Nanobody design against the bacterial adapter protein ClpS

The starting nanobody covers a helical surface of ClpS, the ATP-dependent Clp protease adapter protein, where methionine, valine and aromatic side chains lie beside several acidic ones. All structures and outcomes here come from computer prediction, and none has been tested experimentally.

Target sequence: MSSCTSCEVKDQTNTAQLPEWGKRYKVILLNDDVTTMDFVVMILLDVFLKSFDDAVELMFQIHYEGMGIAGVYVKEIAEAKQEQVRQLAAAAGFPLRCTLMQE

Starting nanobody: QVQLVESGGGLVQAGDSLTLSCAASGRTSNIKAMGWFRQHPGKEREFVASITWRGGNTYYADSVKGRFTISRDDVKNMVYLQMNSLKPEDTAVYYCAAFEFSRPGRFVPFYAYWGQGTQVTVSS

Folding the sequences together gives this model.
């Protein structure tokens, strides 16, 4: 039986074919007109463990482009990060939005 | 502890080009971005363009995209705004800004420094 082995290998490496525990999600921060720049930097440092310089750069991207990818994680971790951002933003009184998108 | 000095403003005709310069001096090591803002008579300052220092990423207001270009010389701590195809609605006082972020402890102090402004007037 002749099979397209290279086709099957490509199919097996497609993220859409991964088991649920292997699928990854982008954690996205959205810009708004209320949340302060220093708060966004602190979120990127404390929740997403970015280096200081990377956090500042990503904060500027979010501010000027409207969104930025804060990290990519398996579903349970991505959901935990999303919830952590929600709780911290609510405690600080900011409307910062955090969404998930399958990679 | 950062001083900003703008130069290059003036009176030009619609369609002309003009280059603004901003020199930063003092304790500049924690400056993470610099940019240009402008203020039309009777209005609030509005964003024009910015450039980040580490990544060199540039951002523009929609009203100036394709006409203005921000650039930098990080050895001289200079930022430039090349303004092409100028229009009467570009008439404003242009301010250089510098944004400082540091992390001396757990918190992230943020400071914005502003120049004194330079007048740009575009006549019809």
């Amino acid at each position: 039986m002749s099979s397209c082995t290279s086709c099957e290998v490509k199919d097996q490496t497609n993220t859409a074919q991964l088991p649920e525990w292997g699928k990854r999600y982008k954690v996205i921060l959205l810009n708004d007109d209320v949340t302060t720049m220093d708060f966004v930097v602190m979120i990127l440092l404390d929740v997403f463990l970015k280096s200081f310089d990377d956090a500042v750069e990503l904060m500027f991207q979010i501010h000027y482009e409207g969104m930025g990818i804060a990290g990519v994680y398996v579903k349970e971790i991505a959901e935990a990060k999303q919830e952590q951002v929600r709780q911290l933003a609510a405690a600080a009184g900011f409307p910062l939005r955090c969404t998930l998108m399958q990679e | 502890q950062v001083q900003l000095v703008e130069s290059g403003g003036g009176l030009v005709q619609a369609g002309d080009s003009l280059t603004l310069s901003c020199a930063a001096s003092g304790r500049t090591s924690n400056i993470k971005a610099m940019g240009w803002f402008r203020q039309h008579p009777g209005k609030e300052r509005e964003f024009v363009a910015s450039i980040t220092w580490r990544g060199g990423n540039t951002y523009y207001a929609d009203s100036v995209k394709g006409r203005f270009t921000i650039s930098r010389d990080d050895v001289k701590n200079m930022v430039y705004l090349q303004m092409n195809s100028l229009k009467p609605e570009d008439t404003a006082v242009y301010y250089c800004a510098a944004f400082e972020f540091s992390r001396p402890g757990r918190f992230v102090p943020f400071y914005a420094y502003w120049g004194q402004g330079t007048q740009v007037t575009v006549s019809s």

Residues are numbered sequentially along each chain, without an antibody numbering scheme. Each variant is made from the current lead, initially the starting nanobody, and compared with it.

Variant 1. What does Y59K do in CDR2? Prediction: Binding is much weaker, and the change is dropped. The binder's Tyr59 rests against target Phe60, Gln61, Tyr64 and Glu65, whereas the lysine variant cannot be placed reliably. A flexible, charged chain probably cannot replace a broad ring on this partly aromatic patch.

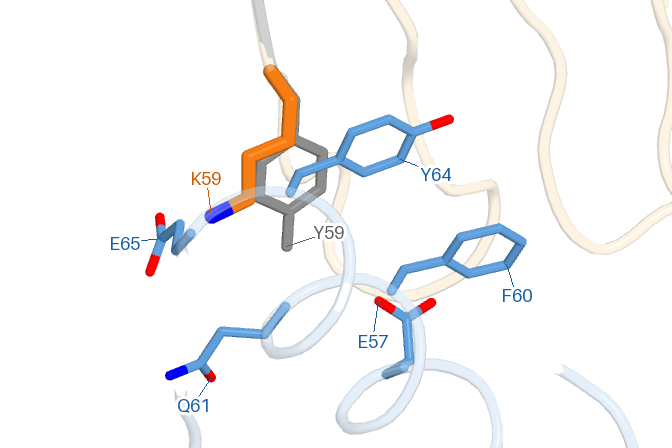
Y59K laid onto the earlier pose near target Phe60, Gln61, Tyr64 and Glu65, with the old side chain gray, the new one orange and target residues blue. Dashes in these pictures mark polar contacts in a single prediction; the text counts only contacts that most of the models share.

Variant 2. How does N57D in CDR2 fare? Prediction: It is a poorer predicted binder and is set aside. The binder's Asn57 hydrogen-bonds to target Glu57; with aspartate, the pose is uncertain. The likely cause is that a hydrogen-bond donor gives way to a negative charge facing another.

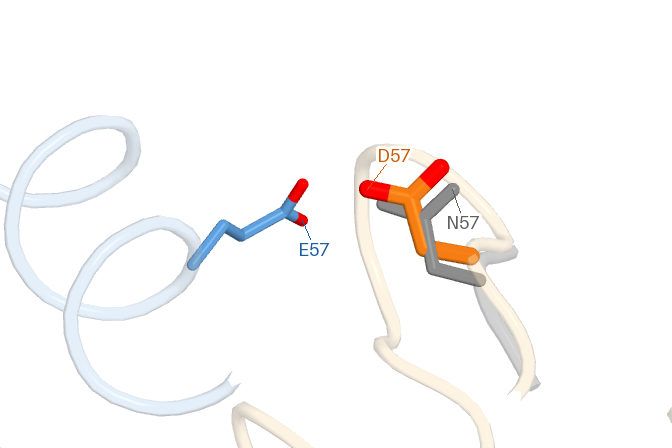
N57D beside target Glu57.

Variant 3. What follows from A33Y in CDR1? Prediction: The change is highly damaging in silico, so alanine stays. The binder's Ala33 lies against target Phe60, and tyrosine yields no dependable pose, suggesting too little room for a large ring.

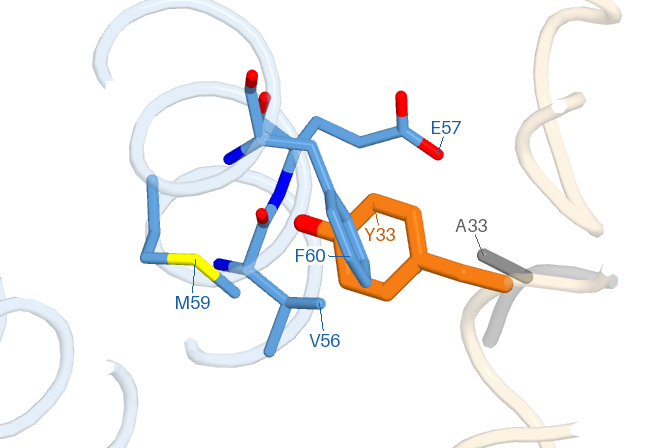
A33Y laid onto the earlier pose near target Val56, Glu57, Met59 and Phe60.

Variant 4. What about F101V in CDR3? Prediction: This is expected to be a far weaker binder and is discarded. The binder's Phe101 reaches target Met37, Val41, Val56, Met59 and Phe60. Valine leaves the binding mode unresolved, perhaps because it is too short to fill this hydrophobic site.

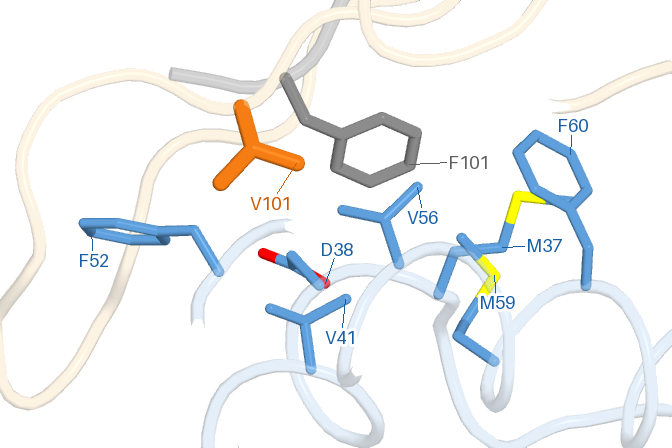
F101V among target Met37, Val41, Val56, Met59 and Phe60.

Variant 5. Does R106A in CDR3 matter? Prediction: It is tolerated, with about the same predicted binding, and the lead is unchanged. Arginine and alanine both only graze target Met42, so the position seems to contribute little.

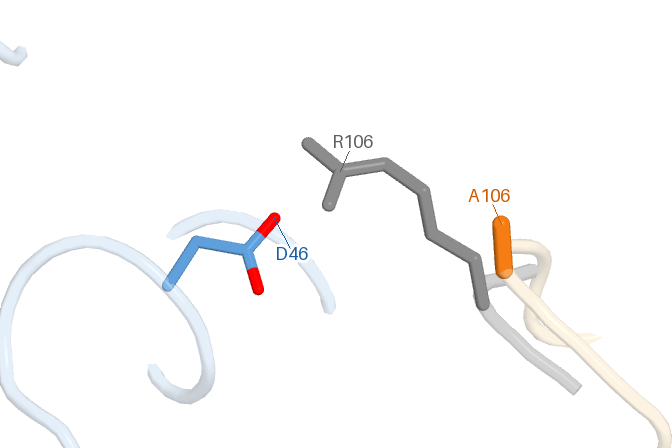
R106A near target Asp46.

Variant 6. What is the effect of R54H in CDR2? Prediction: It is a better predicted binder and becomes the current lead. The binder's Arg54 forms a salt bridge with target Asp54, which histidine gives up. Histidine keeps the contact with target Asp53 and the backbone hydrogen bond to target Glu57, and now also leans against Glu57. A compact ring's fit may be worth more here than an exposed charge pair.

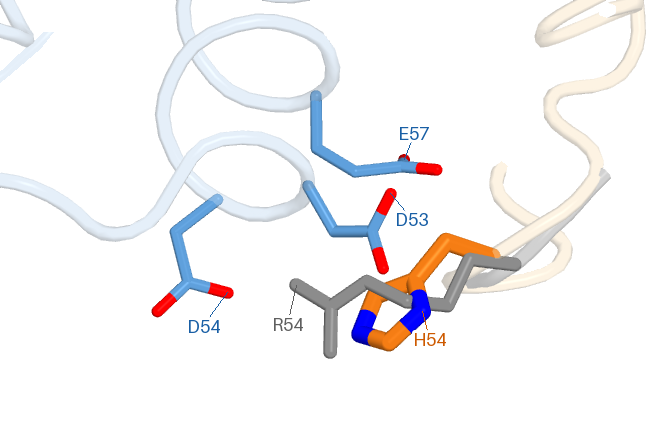
R54H with target Asp53, Asp54 and Glu57.

Variant 7. How does V108Y in CDR3 compare? Prediction: It underperforms in silico, and valine is retained. The binder's Val108 touches target Val41, Met42 and Phe52; tyrosine keeps Phe52 but trades the other two for Leu45. The binder's Arg103 also loses its contact with target Leu45 and its salt bridge to target Asp46, as though displaced by the ring.

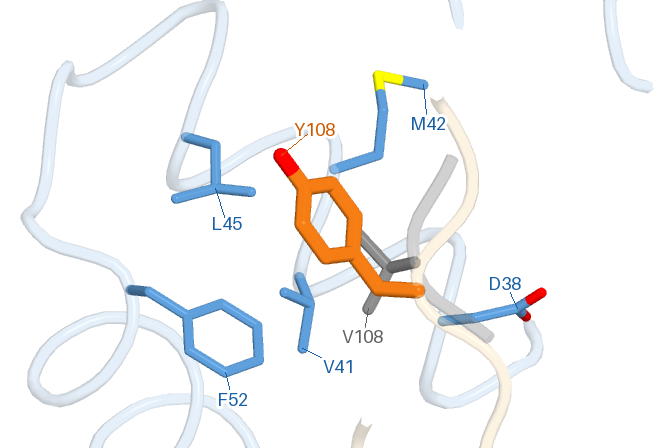
V108Y among target Val41, Met42, Leu45 and Phe52.

Variant 8. What happens with T52H in CDR2? Prediction: Binding is weaker, so the change is not kept. Like threonine, histidine hydrogen-bonds to target Glu57 and touches Glu57 and Phe60. However, binder His54 and Gly55 lose their backbone hydrogen bonds to Glu57, and binder Ser50 leaves target Tyr64. New hydrogen bonds from binder His54 to target Asp54 and binder Tyr59 to target Glu57 apparently do not compensate for a shifted loop.

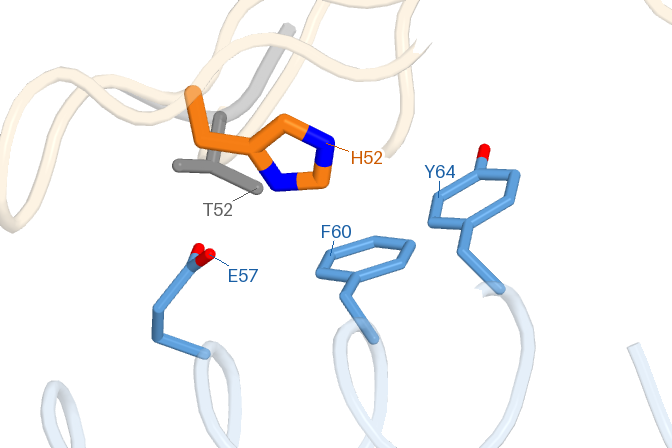
T52H with target Glu57, Phe60 and Tyr64.

Variant 9. Where does K32Y in CDR1 lead? Prediction: It is a much poorer predicted binder and is dropped. The binder's Lys32 lies along target Phe52 and Val56 and forms a salt bridge with target Asp53. Tyrosine gives no trustworthy pose, plausibly through lost charge, added bulk or both.

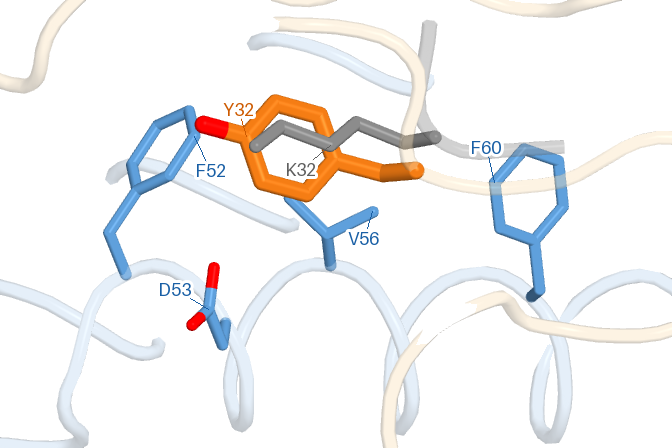
K32Y near target Phe52, Asp53 and Val56.

Variant 10. What does S50T do in CDR2? Prediction: The change is advantageous in silico and joins the current lead. Serine already touches target Tyr64; threonine keeps that contact and adds a hydrogen bond to it. The extra methyl group may hold the hydroxyl in a useful orientation.

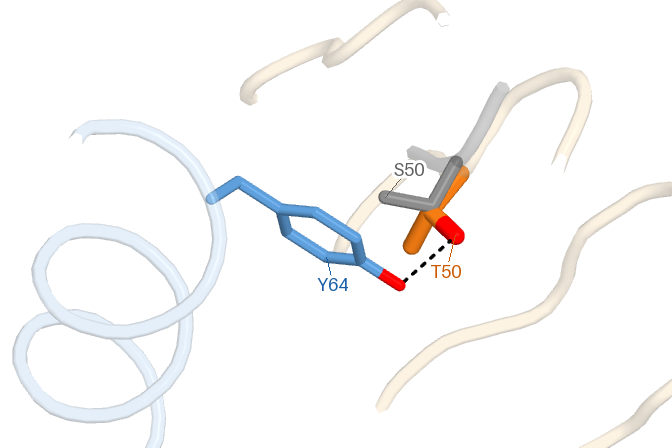
S50T beside target Tyr64.

Variant 11. How does T50L+T52Y+S102Q, spanning CDR2 and CDR3, perform? Prediction: Binding is far weaker, and none of these changes is kept. Binder Leu50 adds contact with target Phe60 but loses the hydrogen bond to target Tyr64. Binder Tyr52 swaps the hydrogen bond to target Glu57 for one to the backbone of target Asp53, while binder Gln102, like serine, only brushes target Phe52. The backbone bonds from binder His54 and Gly55 to Glu57 vanish again, suggesting crowding in CDR2, though no single change can be blamed.

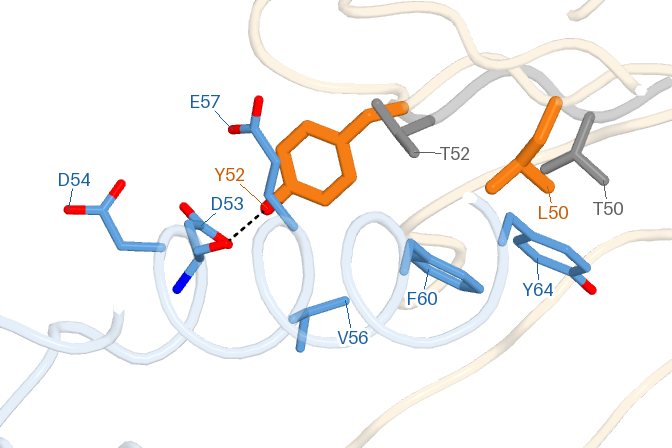
T50L and T52Y near target Asp53, Val56, Glu57, Phe60 and Tyr64.

Variant 12. What does S102R in CDR3 do alone? Prediction: Binding is essentially unchanged, and serine stays. Either side chain only skims target Phe52. Binder Phe101 and Pro104 gain contact with Phe52, and Pro104 with target Leu45. Meanwhile, binder Val108 loses Phe52 and binder Arg103 loses target Leu45 and Asp46, so the shifts seem to cancel.

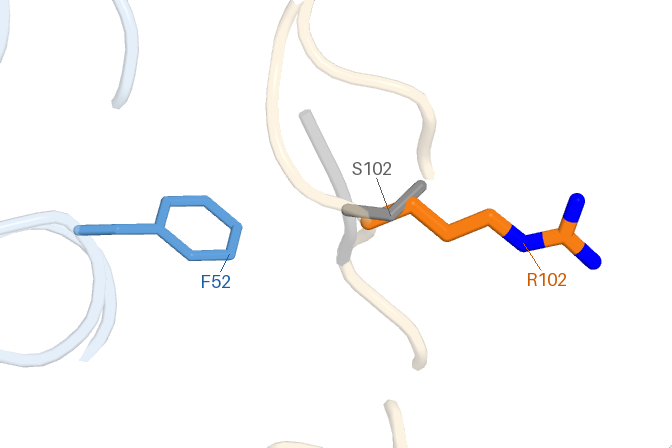
S102R beside target Phe52.

Variant 13. What comes of G55Y in CDR2? Prediction: It outperforms the current lead in silico and replaces it. Glycine offers only a backbone hydrogen bond to target Glu57. Tyrosine preserves it, rests against Glu57 and hydrogen-bonds to target Asp54, probably suiting this acidic patch as an uncharged donor with a broad surface.

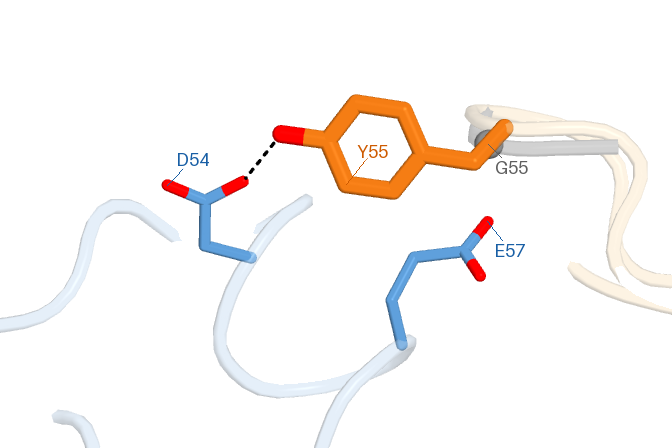
G55Y with target Asp54 and Glu57.

Variant 14. How does F101I+P104R+F110I in CDR3 fare? Prediction: This is expected to be a stronger binder, and all three changes carry forward. Binder Ile101 keeps target Val56 and Phe60 and gains Phe52, while giving up Met37, Val41 and Met59. Binder Ile110 settles against target Met37 and Asp38, which phenylalanine scarcely reaches in the preceding lead. Binder position 104 has no persistent target contact before or after, and binder Lys32 loses target Phe52. The isoleucines may share the hydrophobic surface better, but their contributions are not isolated.

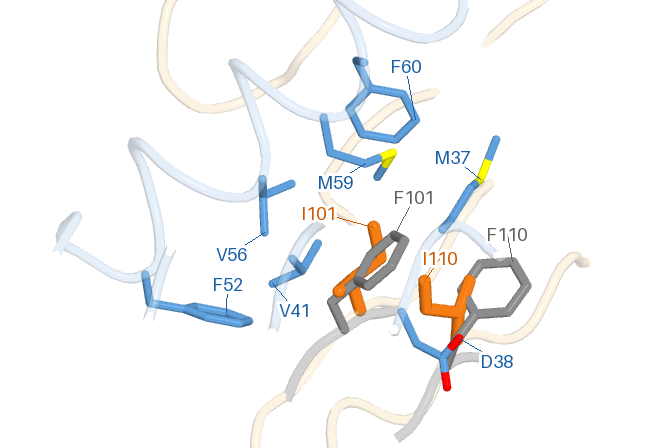
F101I and F110I near target Met37, Asp38, Phe52, Val56 and Phe60.

Variant 15. What about A33L+Y55D+Y59F, across CDR1 and CDR2? Prediction: The combination is a poorer predicted binder and is set aside. Binder Leu33 touches target Tyr64 as well as Phe60, binder Phe59 keeps tyrosine's contacts, and binder Ile101 loses target Phe52. Binder Asp55 forfeits the hydrogen bond to target Asp54 and puts a negative charge near target Asp54 and Glu57. Repulsion is a plausible cause, although the changes are not tested separately.

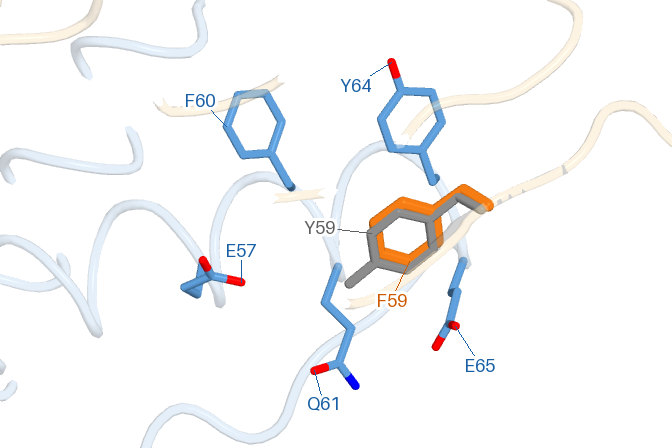
Y59F near target Phe60, Gln61, Tyr64 and Glu65.

Variant 16. What is the effect of R103K in CDR3? Prediction: It is tolerated, binding about equally in silico, and arginine remains. Both side chains lie against target Leu45 and Phe52, and in this background neither forms a salt bridge with target Asp46. Their similar hydrocarbon stems probably do the work.

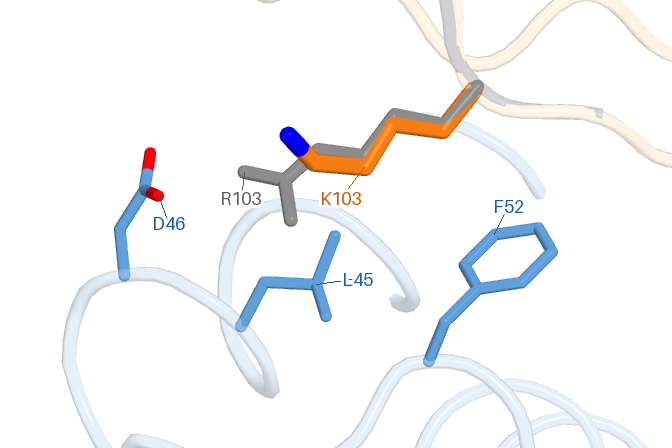
R103K near target Leu45, Asp46 and Phe52.

The best design overall is variant 14, which carries S50T+R54H+G55Y+F101I+P104R+F110I. It is a far better predicted binder than the start, with a confidently modelled interface.

Final nanobody: QVQLVESGGGLVQAGDSLTLSCAASGRTSNIKAMGWFRQHPGKEREFVATITWHYGNTYYADSVKGRFTISRDDVKNMVYLQMNSLKPEDTAVYYCAAFEISRRGRFVPIYAYWGQGTQVTVSS

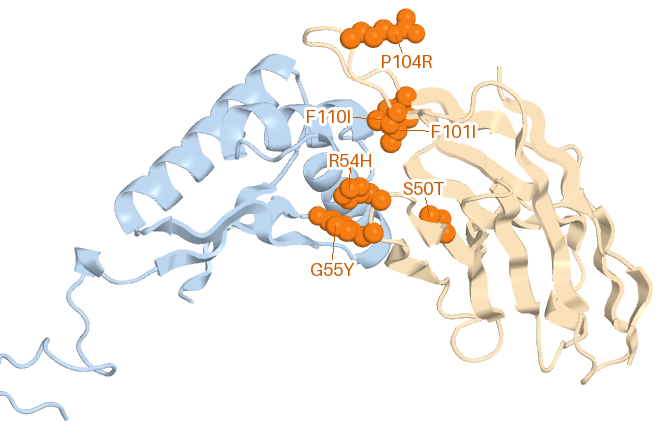
The final complex, with the target pale blue, the binder pale orange and side chains that differ from the start as orange spheres.

What does ClpS want from a binder? Against target Asp53, Asp54 and Glu57, the predictions favor uncharged hydrogen-bonding residues in CDR2: Thr52, His54, Tyr55 and Asn57, with the loop's backbone bonds to Glu57 intact. Around target Phe60 and Tyr64, they favor the binder's small Ala33, hydroxyl-bearing Thr50 and an aromatic ring at 59. Binder Lys32 is preferred to tyrosine beside target Val56.

Across the hydrophobic stretch from target Met37 to Phe60, the predictions favor binder Ile101 and Ile110, evaluated only together with Arg104, plus compact Val108 and a long arginine or lysine at 103. Binder positions 102 and 106 appear permissive. The predictions argue against acidic side chains near target Asp54 and Glu57, large rings at binder positions 32, 33, 52 and 108, lysine at 59, and a side chain as short as valine at 101.